The target is the coenzyme F420-dependent N5,N10-methylene tetrahydromethanopterin reductase-like protein from Actinomycetes.

Target sequence, which may be a single domain of the protein: MVSGVSSPKKIAAAARELVDLAAEYGRPTPGITVSVSPGLGDLPTSLLDAQVRSLTEYGMTEDEARQALVTGSSAQAAERFAELAEAGATRIIGMPFTEDRFRQSELLAEAARLVT

Starting design, a 65-residue minibinder: PPSKKYRVLNLSFPFKSSGKVTPITLSVIFPSDDDDEEDERLARIFEEELSEDEDATLDVETFEV

In silico complex, binder last:
Amino acid sequence: MVSGVSSPKKIAAAARELVDLAAEYGRPTPGITVSVSPGLGDLPTSLLDAQVRSLTEYGMTEDEARQALVTGSSAQAAERFAELAEAGATRIIGMPFTEDRFRQSELLAEAARLVT
Amino acid sequence: PPSKKYRVLNLSFPFKSSGKVTPITLSVIFPSDDDDEEDERLARIFEEELSEDEDATLDVETFEV
């Protein structure tokens, strides 16, 4: 698991290392799990900034926290998920940071459908 | 301390890129409270989106911390 990081460059480097190690030991390549902080839809900037601050209090830099956020439309989220998958992620996991769980589920399900 | 429950909705689907198909899982985590009707509604939303995509599957897990 690549903790606290959703950078495609770091994912790709980790994926290459895993492929090399698995081949050296004659084993299948393990999957890569990437964590994100989703909050889709038309959210106020203050809510996005609050989530960034929460992540930085956990120890991330502001740039890392903003990169971990998956925001905007379902189409924009789908582009982000595709970017991560292209870099080597096999599992993308996250807990929506808004209280509107039903709306987030609708938007995230739509994003997943758009990635396929 | 009291245990906390989480519900994980695992949506698995094929990701197609450069003529290659790789299985990808999107895992959405929600805190699971005692209201099972809301938890079932969350799962139904994902299932309804999947009903048109025969290649996607939904798996629901719960866990405690």

All structures and binding effects described here are predicted by computation, and none is a laboratory measurement.

## Design 1: S17Q

The mutation S17Q, in the binder's first strand, ranks about the same as the starting design. Serine donates a hydrogen bond to the target's E86, whereas the longer glutamine rests against E86 without forming one. Either the bond contributes little or the new packing makes up for it. The starting design remains the running best.

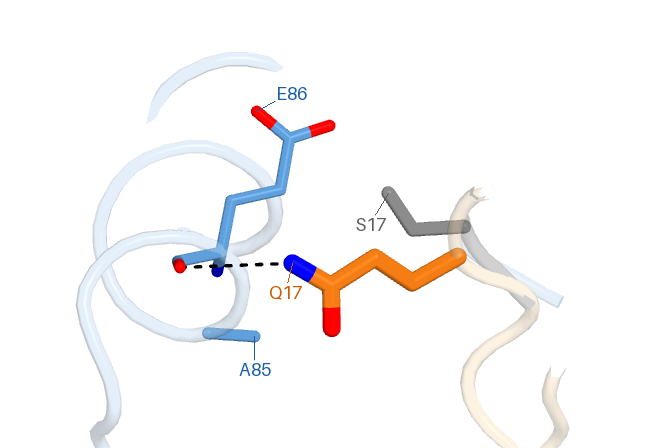
S17Q with the target's A85 and E86, shown with the old side chain in gray, the new one in orange and target residues in blue. Here and below, any dashes link polar atoms that lie close in one sampled model; the discussion ignores those that don't recur across predictions.

## Design 2: L26V

L26V, in the binder's second strand, is expected to neither help nor hurt. Leucine touches the target's F81 and I92, and the shorter valine reaches only F81. Elsewhere, the binder's F30 gains a contact with the target's S105. This hydrophobic site appears to tolerate a smaller aliphatic side chain, but there is no gain and L26 stays.

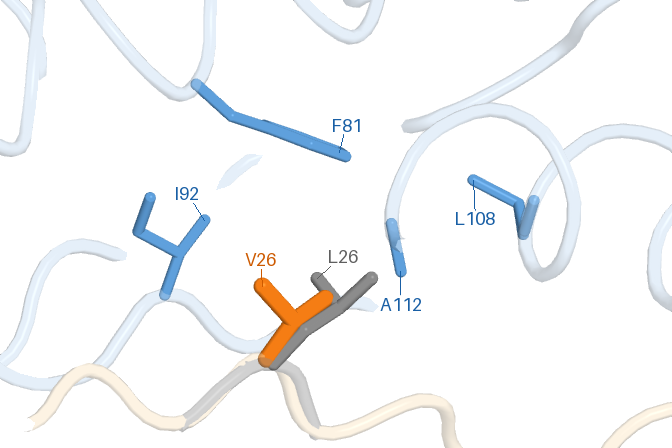
L26V with the target's F81, I92, L108 and A112.

## Design 3: T25Y

With T25Y, also in the second strand, the design underperforms in silico. Both residues form backbone hydrogen bonds with the target's T90 and I92 and lie against its R91, so the contacts do not explain the loss. One possibility is that compact, β-branched threonine suits this pairing of binder and target strands better than a large ring does. T25 is retained.

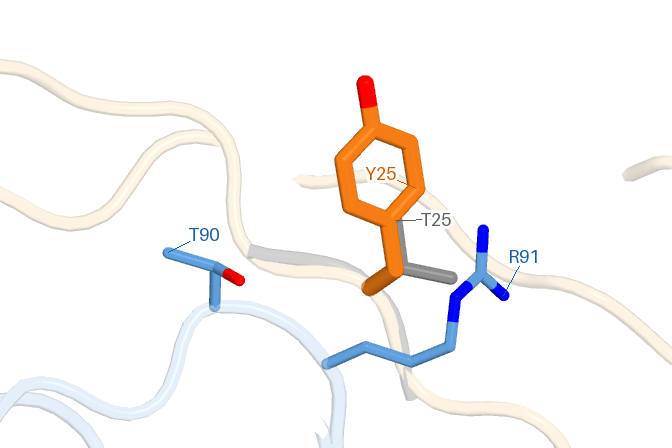
T25Y with the target's T90 and R91.

## Design 4: I45R

I45R, in the binder's helix, ranks worse than the running best. Isoleucine lies across F102, S105 and E106 on a target helix. Arginine forms a salt bridge with E106 but leaves the other two residues, and the binder's P31 also loses contact with the target's M95. An ion pair, weakened by competition with water, is probably a poor exchange for nonpolar coverage of this surface. The mutation is dropped.

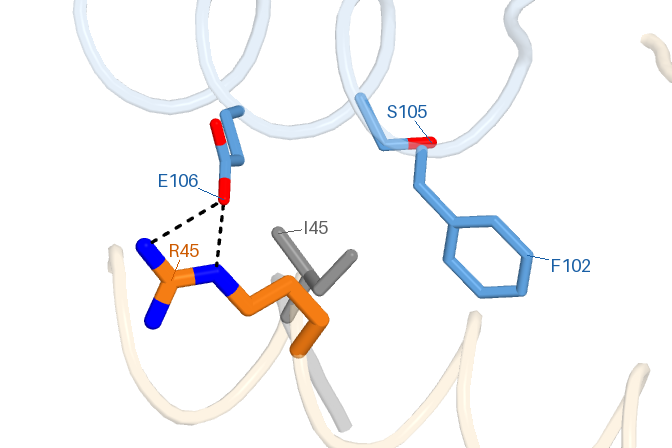
I45R with the target's F102, S105 and E106.

## Design 5: L42F

L42F, one helical turn earlier in the binder, performs on a par with the running best in silico. Phenylalanine keeps the leucine's contacts with the target's R101 and F102 and extends to S105. However, the binder's E49 now sits close to the similarly charged E110 of the target, and the binder's P31 no longer touches the target's M95. These changes may offset the extra packing, and L42 stays.

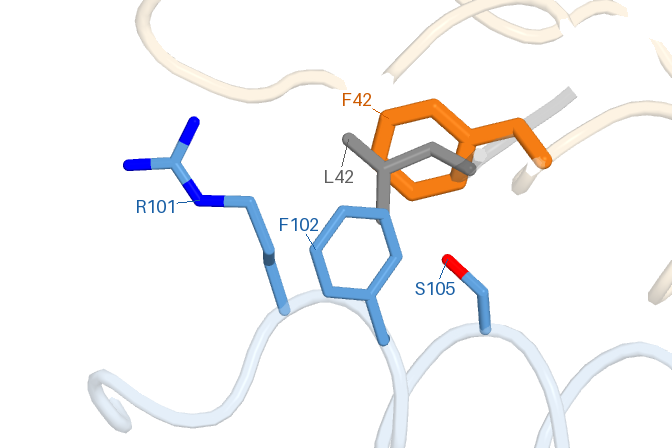
L42F with the target's R101, F102 and S105.

## Design 6: R7V

The mutation R7V, in the binder's first strand, is expected to help. Neither arginine nor valine makes a lasting contact with the target, so the interface offers no direct explanation. Valine strongly favors β-strands and may stabilize the binder's own sheet, although removing a positive charge could also matter. R7V is carried forward, and this design becomes the running best.

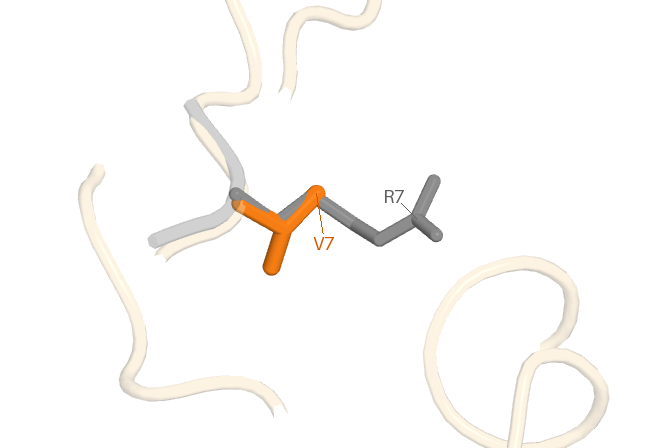
R7V, with no target residue close enough to be drawn.

## Design 7: R41W

Introducing R41W into the binder's helix gives a design that ranks worse. Arginine and tryptophan both lie against the target's F102, and the indole ring finds no additional partner. The unchanged contact does not account for the result, which may reflect the added bulk or the lost positive charge. R41 is kept.

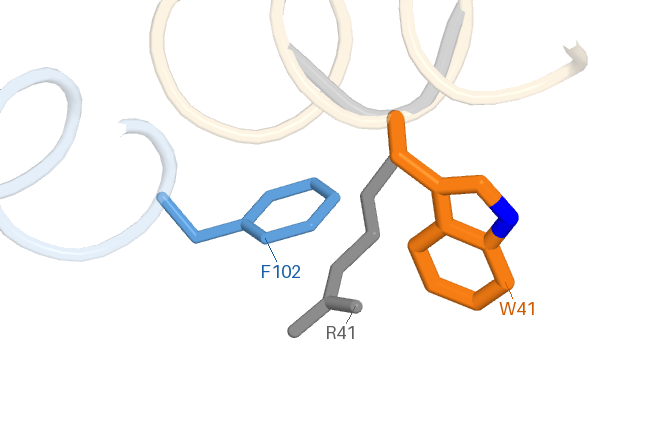
R41W with the target's F102.

## Design 8: P31F

P31F, at the end of the binder's second strand, is expected to hurt. Like proline, phenylalanine touches the target's M95 and hydrogen-bonds to its R101 through the backbone. Since these contacts persist, the cause may lie within the binder, where proline's ring restricts the backbone just ahead of the loop leading to the helix. The running best keeps P31.

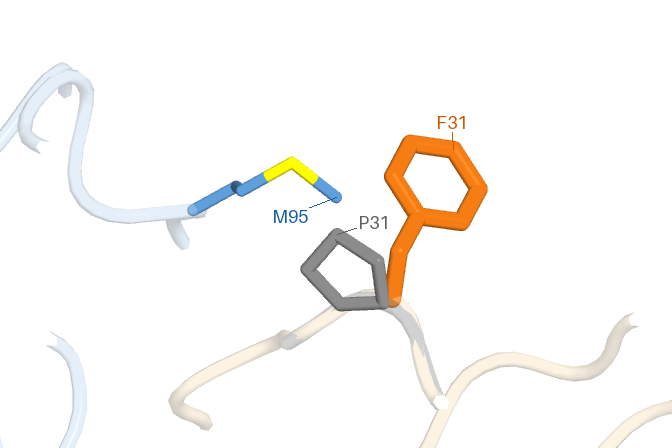
P31F with the target's M95.

## Design 9: K16H

K16H, in the binder's first strand, leaves the ranking essentially unchanged. Neither lysine nor histidine engages the target consistently. A neutral result is in keeping with an exchange of polar side chains that take no steady part in the interface. The mutation is not carried forward.

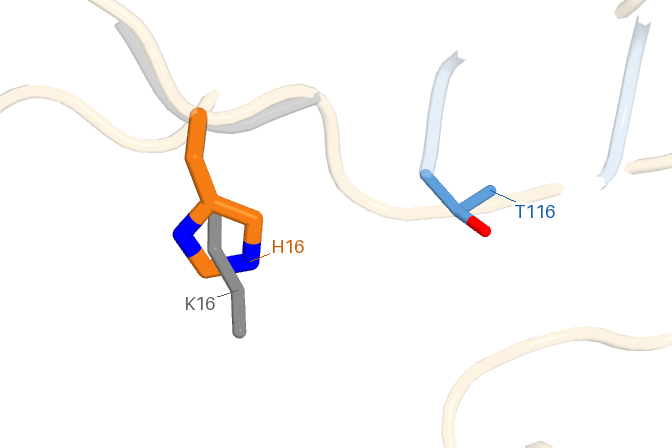
K16H with the target's T116.

## Design 10: R41K

The design carrying R41K, in the binder's helix, matches the running best in silico. Lysine packs against the target's F102 as arginine does, and it retains both the long, flexible chain and the positive charge. Taken with the loss for tryptophan, this suggests that those shared features matter more than arginine's guanidinium group itself. R41 remains in place.

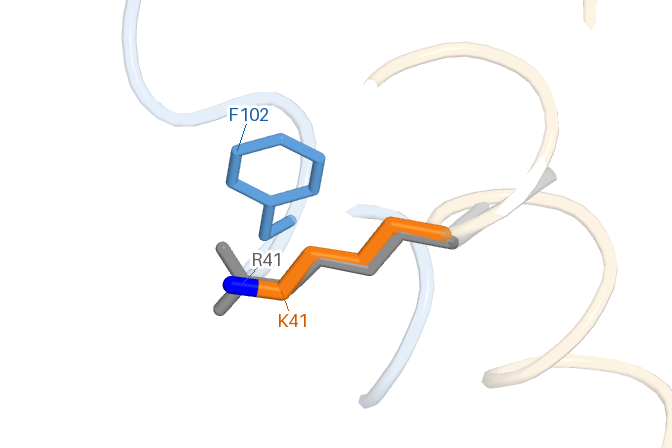
R41K with the target's F102.

## Design 11: F13I

F13I, in the binder's first strand, ranks level with the running best. In that design, phenylalanine touches the target's V115, while isoleucine instead meets A112 and T116. The target's C-terminal end seems to accept either an aromatic or a branched aliphatic side chain, each finding its own partners. With no advantage to the change, F13 stays.

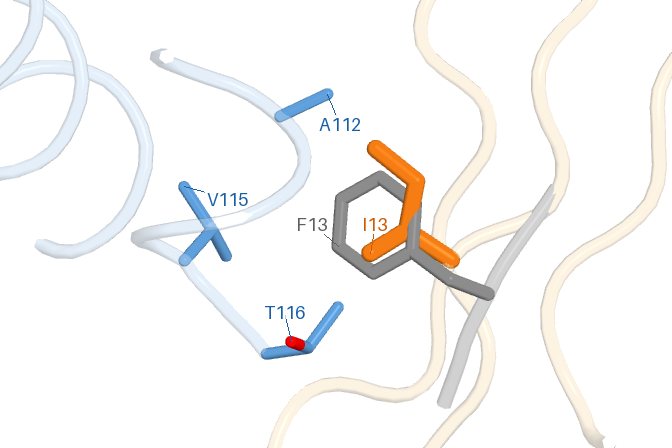
F13I with the target's A112, V115 and T116.

## Design 12: E38D

E38D, in the early part of the binder's helix, outperforms the running best in silico. Glutamate only packs against the target's F102. Aspartate keeps that contact and also lies against the target's R101, forming a salt bridge with it. The shorter side chain apparently places the same negative charge where the arginine can use it.

Other contacts appear as well. The binder's F30 touches the target's S105, the binder's L42 forms a backbone hydrogen bond with that serine, and the binder's E49 packs against the target's R113. The benefit may therefore include closer seating of the helix as a whole. E38D joins R7V in the running best.

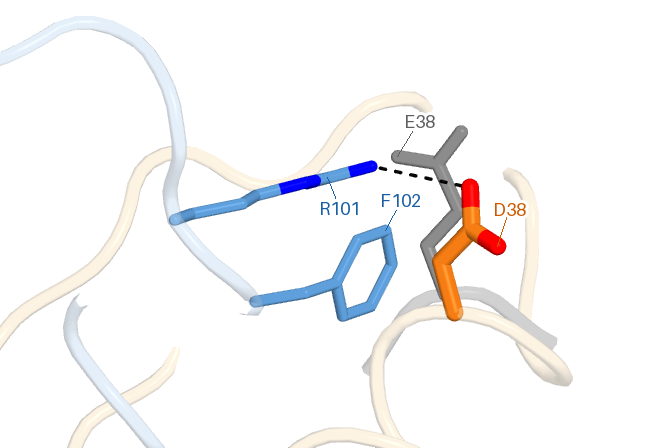
E38D with the target's R101 and F102.

## Design 13: F15Y

F15Y, in the binder's first strand, ranks worse. Phenylalanine sits against the target's A82, A85 and V115. Tyrosine keeps these contacts and adds both packing and a hydrogen bond with the target's E86, while the backbone hydrogen bond from the binder's L42 to the target's S105 disappears. The local gains do not explain the decline, but placing a hydroxyl beside a largely nonpolar patch may cost more in lost hydration than the new bond returns. F15 is retained.

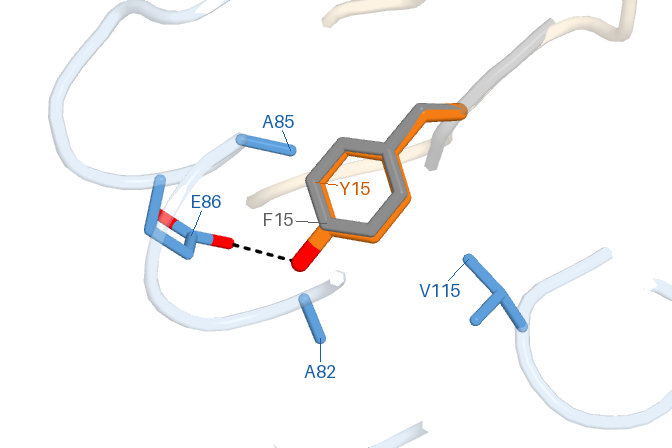
F15Y with the target's A82, A85, E86 and V115.

## Design 14: F46P

With F46P, in the binder's helix, the design ranks far worse than the running best. Phenylalanine covers the target's S105, L108 and A109, whereas proline only grazes S105 and A109 and does not reach L108. The binder's neighboring I45 also loses the target's S105.

New contacts from the binder's L11 to the target's A109 and A112, and from the binder's F13 to A112, do not compensate. The mutation removes a large hydrophobic group and introduces a residue that cannot donate a helical backbone hydrogen bond. Both effects probably contribute, and this design cannot separate them. F46 stays.

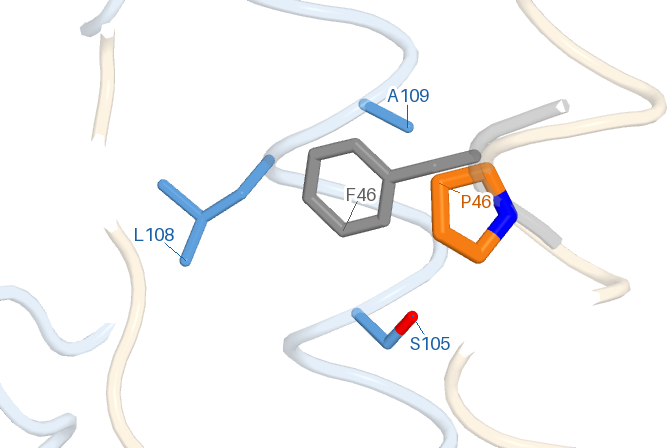
F46P with the target's S105, L108 and A109.

## Design 15: R41E

The charge reversal R41E, in the binder's helix, underperforms in silico. Glutamate still touches the target's F102, and the binder's P31 regains contact with the target's M95. Further along the helix, however, the binder's L42 loses its backbone hydrogen bond to the target's S105, F46 loses the target's L108, and E49 no longer packs against the target's R113.

Arginine and lysine rank alike at this position, while tryptophan and glutamate both rank worse, which points to a preference for positive charge. That charge may help balance the run of acidic residues just before it in the binder. R41 is kept.

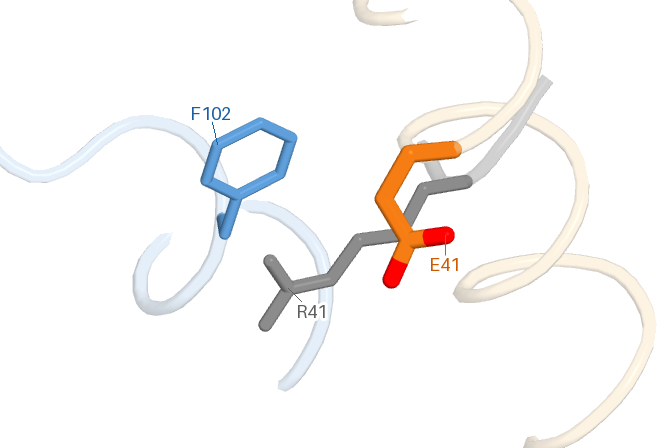
R41E with the target's F102.

## Design 16: V28F

V28F, in the binder's second strand, outperforms the running best in silico. Valine touches the target's P96 and L108. Phenylalanine gives up P96, keeps L108 and reaches F81, suggesting that the ring fills hydrophobic space that valine leaves open.

Nearby, the binder's I24 gains the target's I92, and the binder's L26 gains the target's A112. The backbone hydrogen bond between the binder's L42 and the target's S105 is lost again, so it appears dispensable for a good ranking. V28F is carried forward.

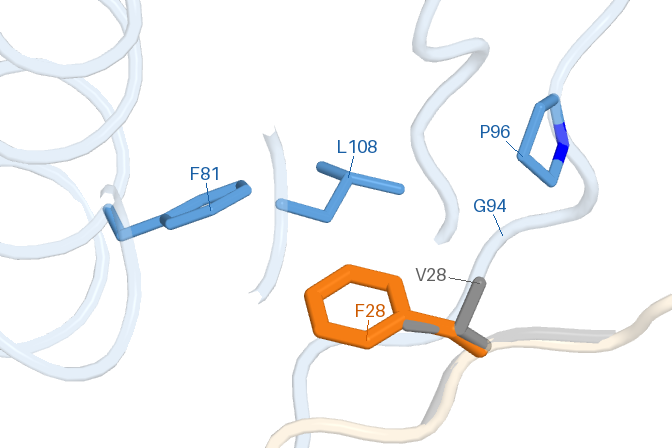
V28F with the target's F81, G94, P96 and L108.

## The final design

The best design overall combines R7V, E38D and V28F, and it ranks far better than the starting design. Its interface is predicted with confidence.

Final sequence: PPSKKYVVLNLSFPFKSSGKVTPITLSFIFPSDDDDEDDERLARIFEEELSEDEDATLDVETFEV

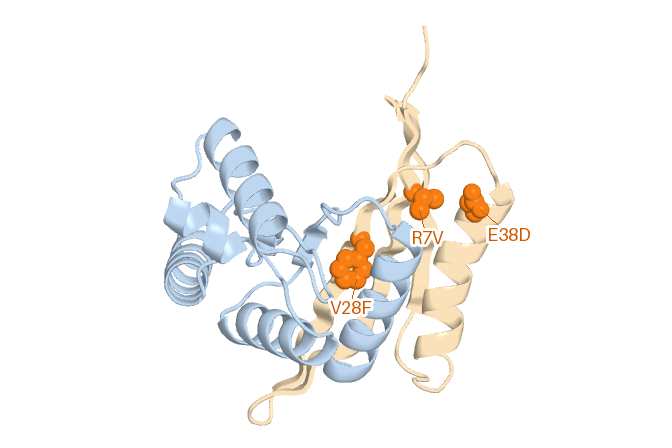
The final complex, with the target in pale blue, the binder in pale orange and the side chains that differ from the starting design as orange spheres.

## What the target favors in a binder

The predictions favor a binder that pairs a strand with the target's own. Binder residues T25, S27 and I29 form backbone hydrogen bonds along the target's T90, I92 and G94, and the binder's N10 and S27 hydrogen-bond to the target's R91. Threonine is preferred to tyrosine at binder position 25, and proline to phenylalanine at 31.

Hydrophobic side chains flank this pairing. Phenylalanine is favored over valine at binder position 28, where it reaches the target's F81 and L108, and over tyrosine at 15, against the target's A82, A85 and V115. Binder positions 13 and 26 tolerate the smaller hydrophobic residues tried there.

The binder's helix covers the target from R101 to R113. The predictions favor aspartate at binder position 38 to pair with the target's R101, arginine or lysine at 41, and nonpolar residues at 42, 45 and 46. The binder's D33 and E49 add salt bridges to the target's R101 and R113, respectively, though neither position is tested by mutation. Away from the interface, valine is favored over arginine at binder position 7.

The clearest change to avoid is proline in place of the binder's F46. Tryptophan and glutamate at 41 are also disfavored. An added polar bond is not enough in itself, since arginine at 45 and tyrosine at 15 each gain one and are still expected to hurt.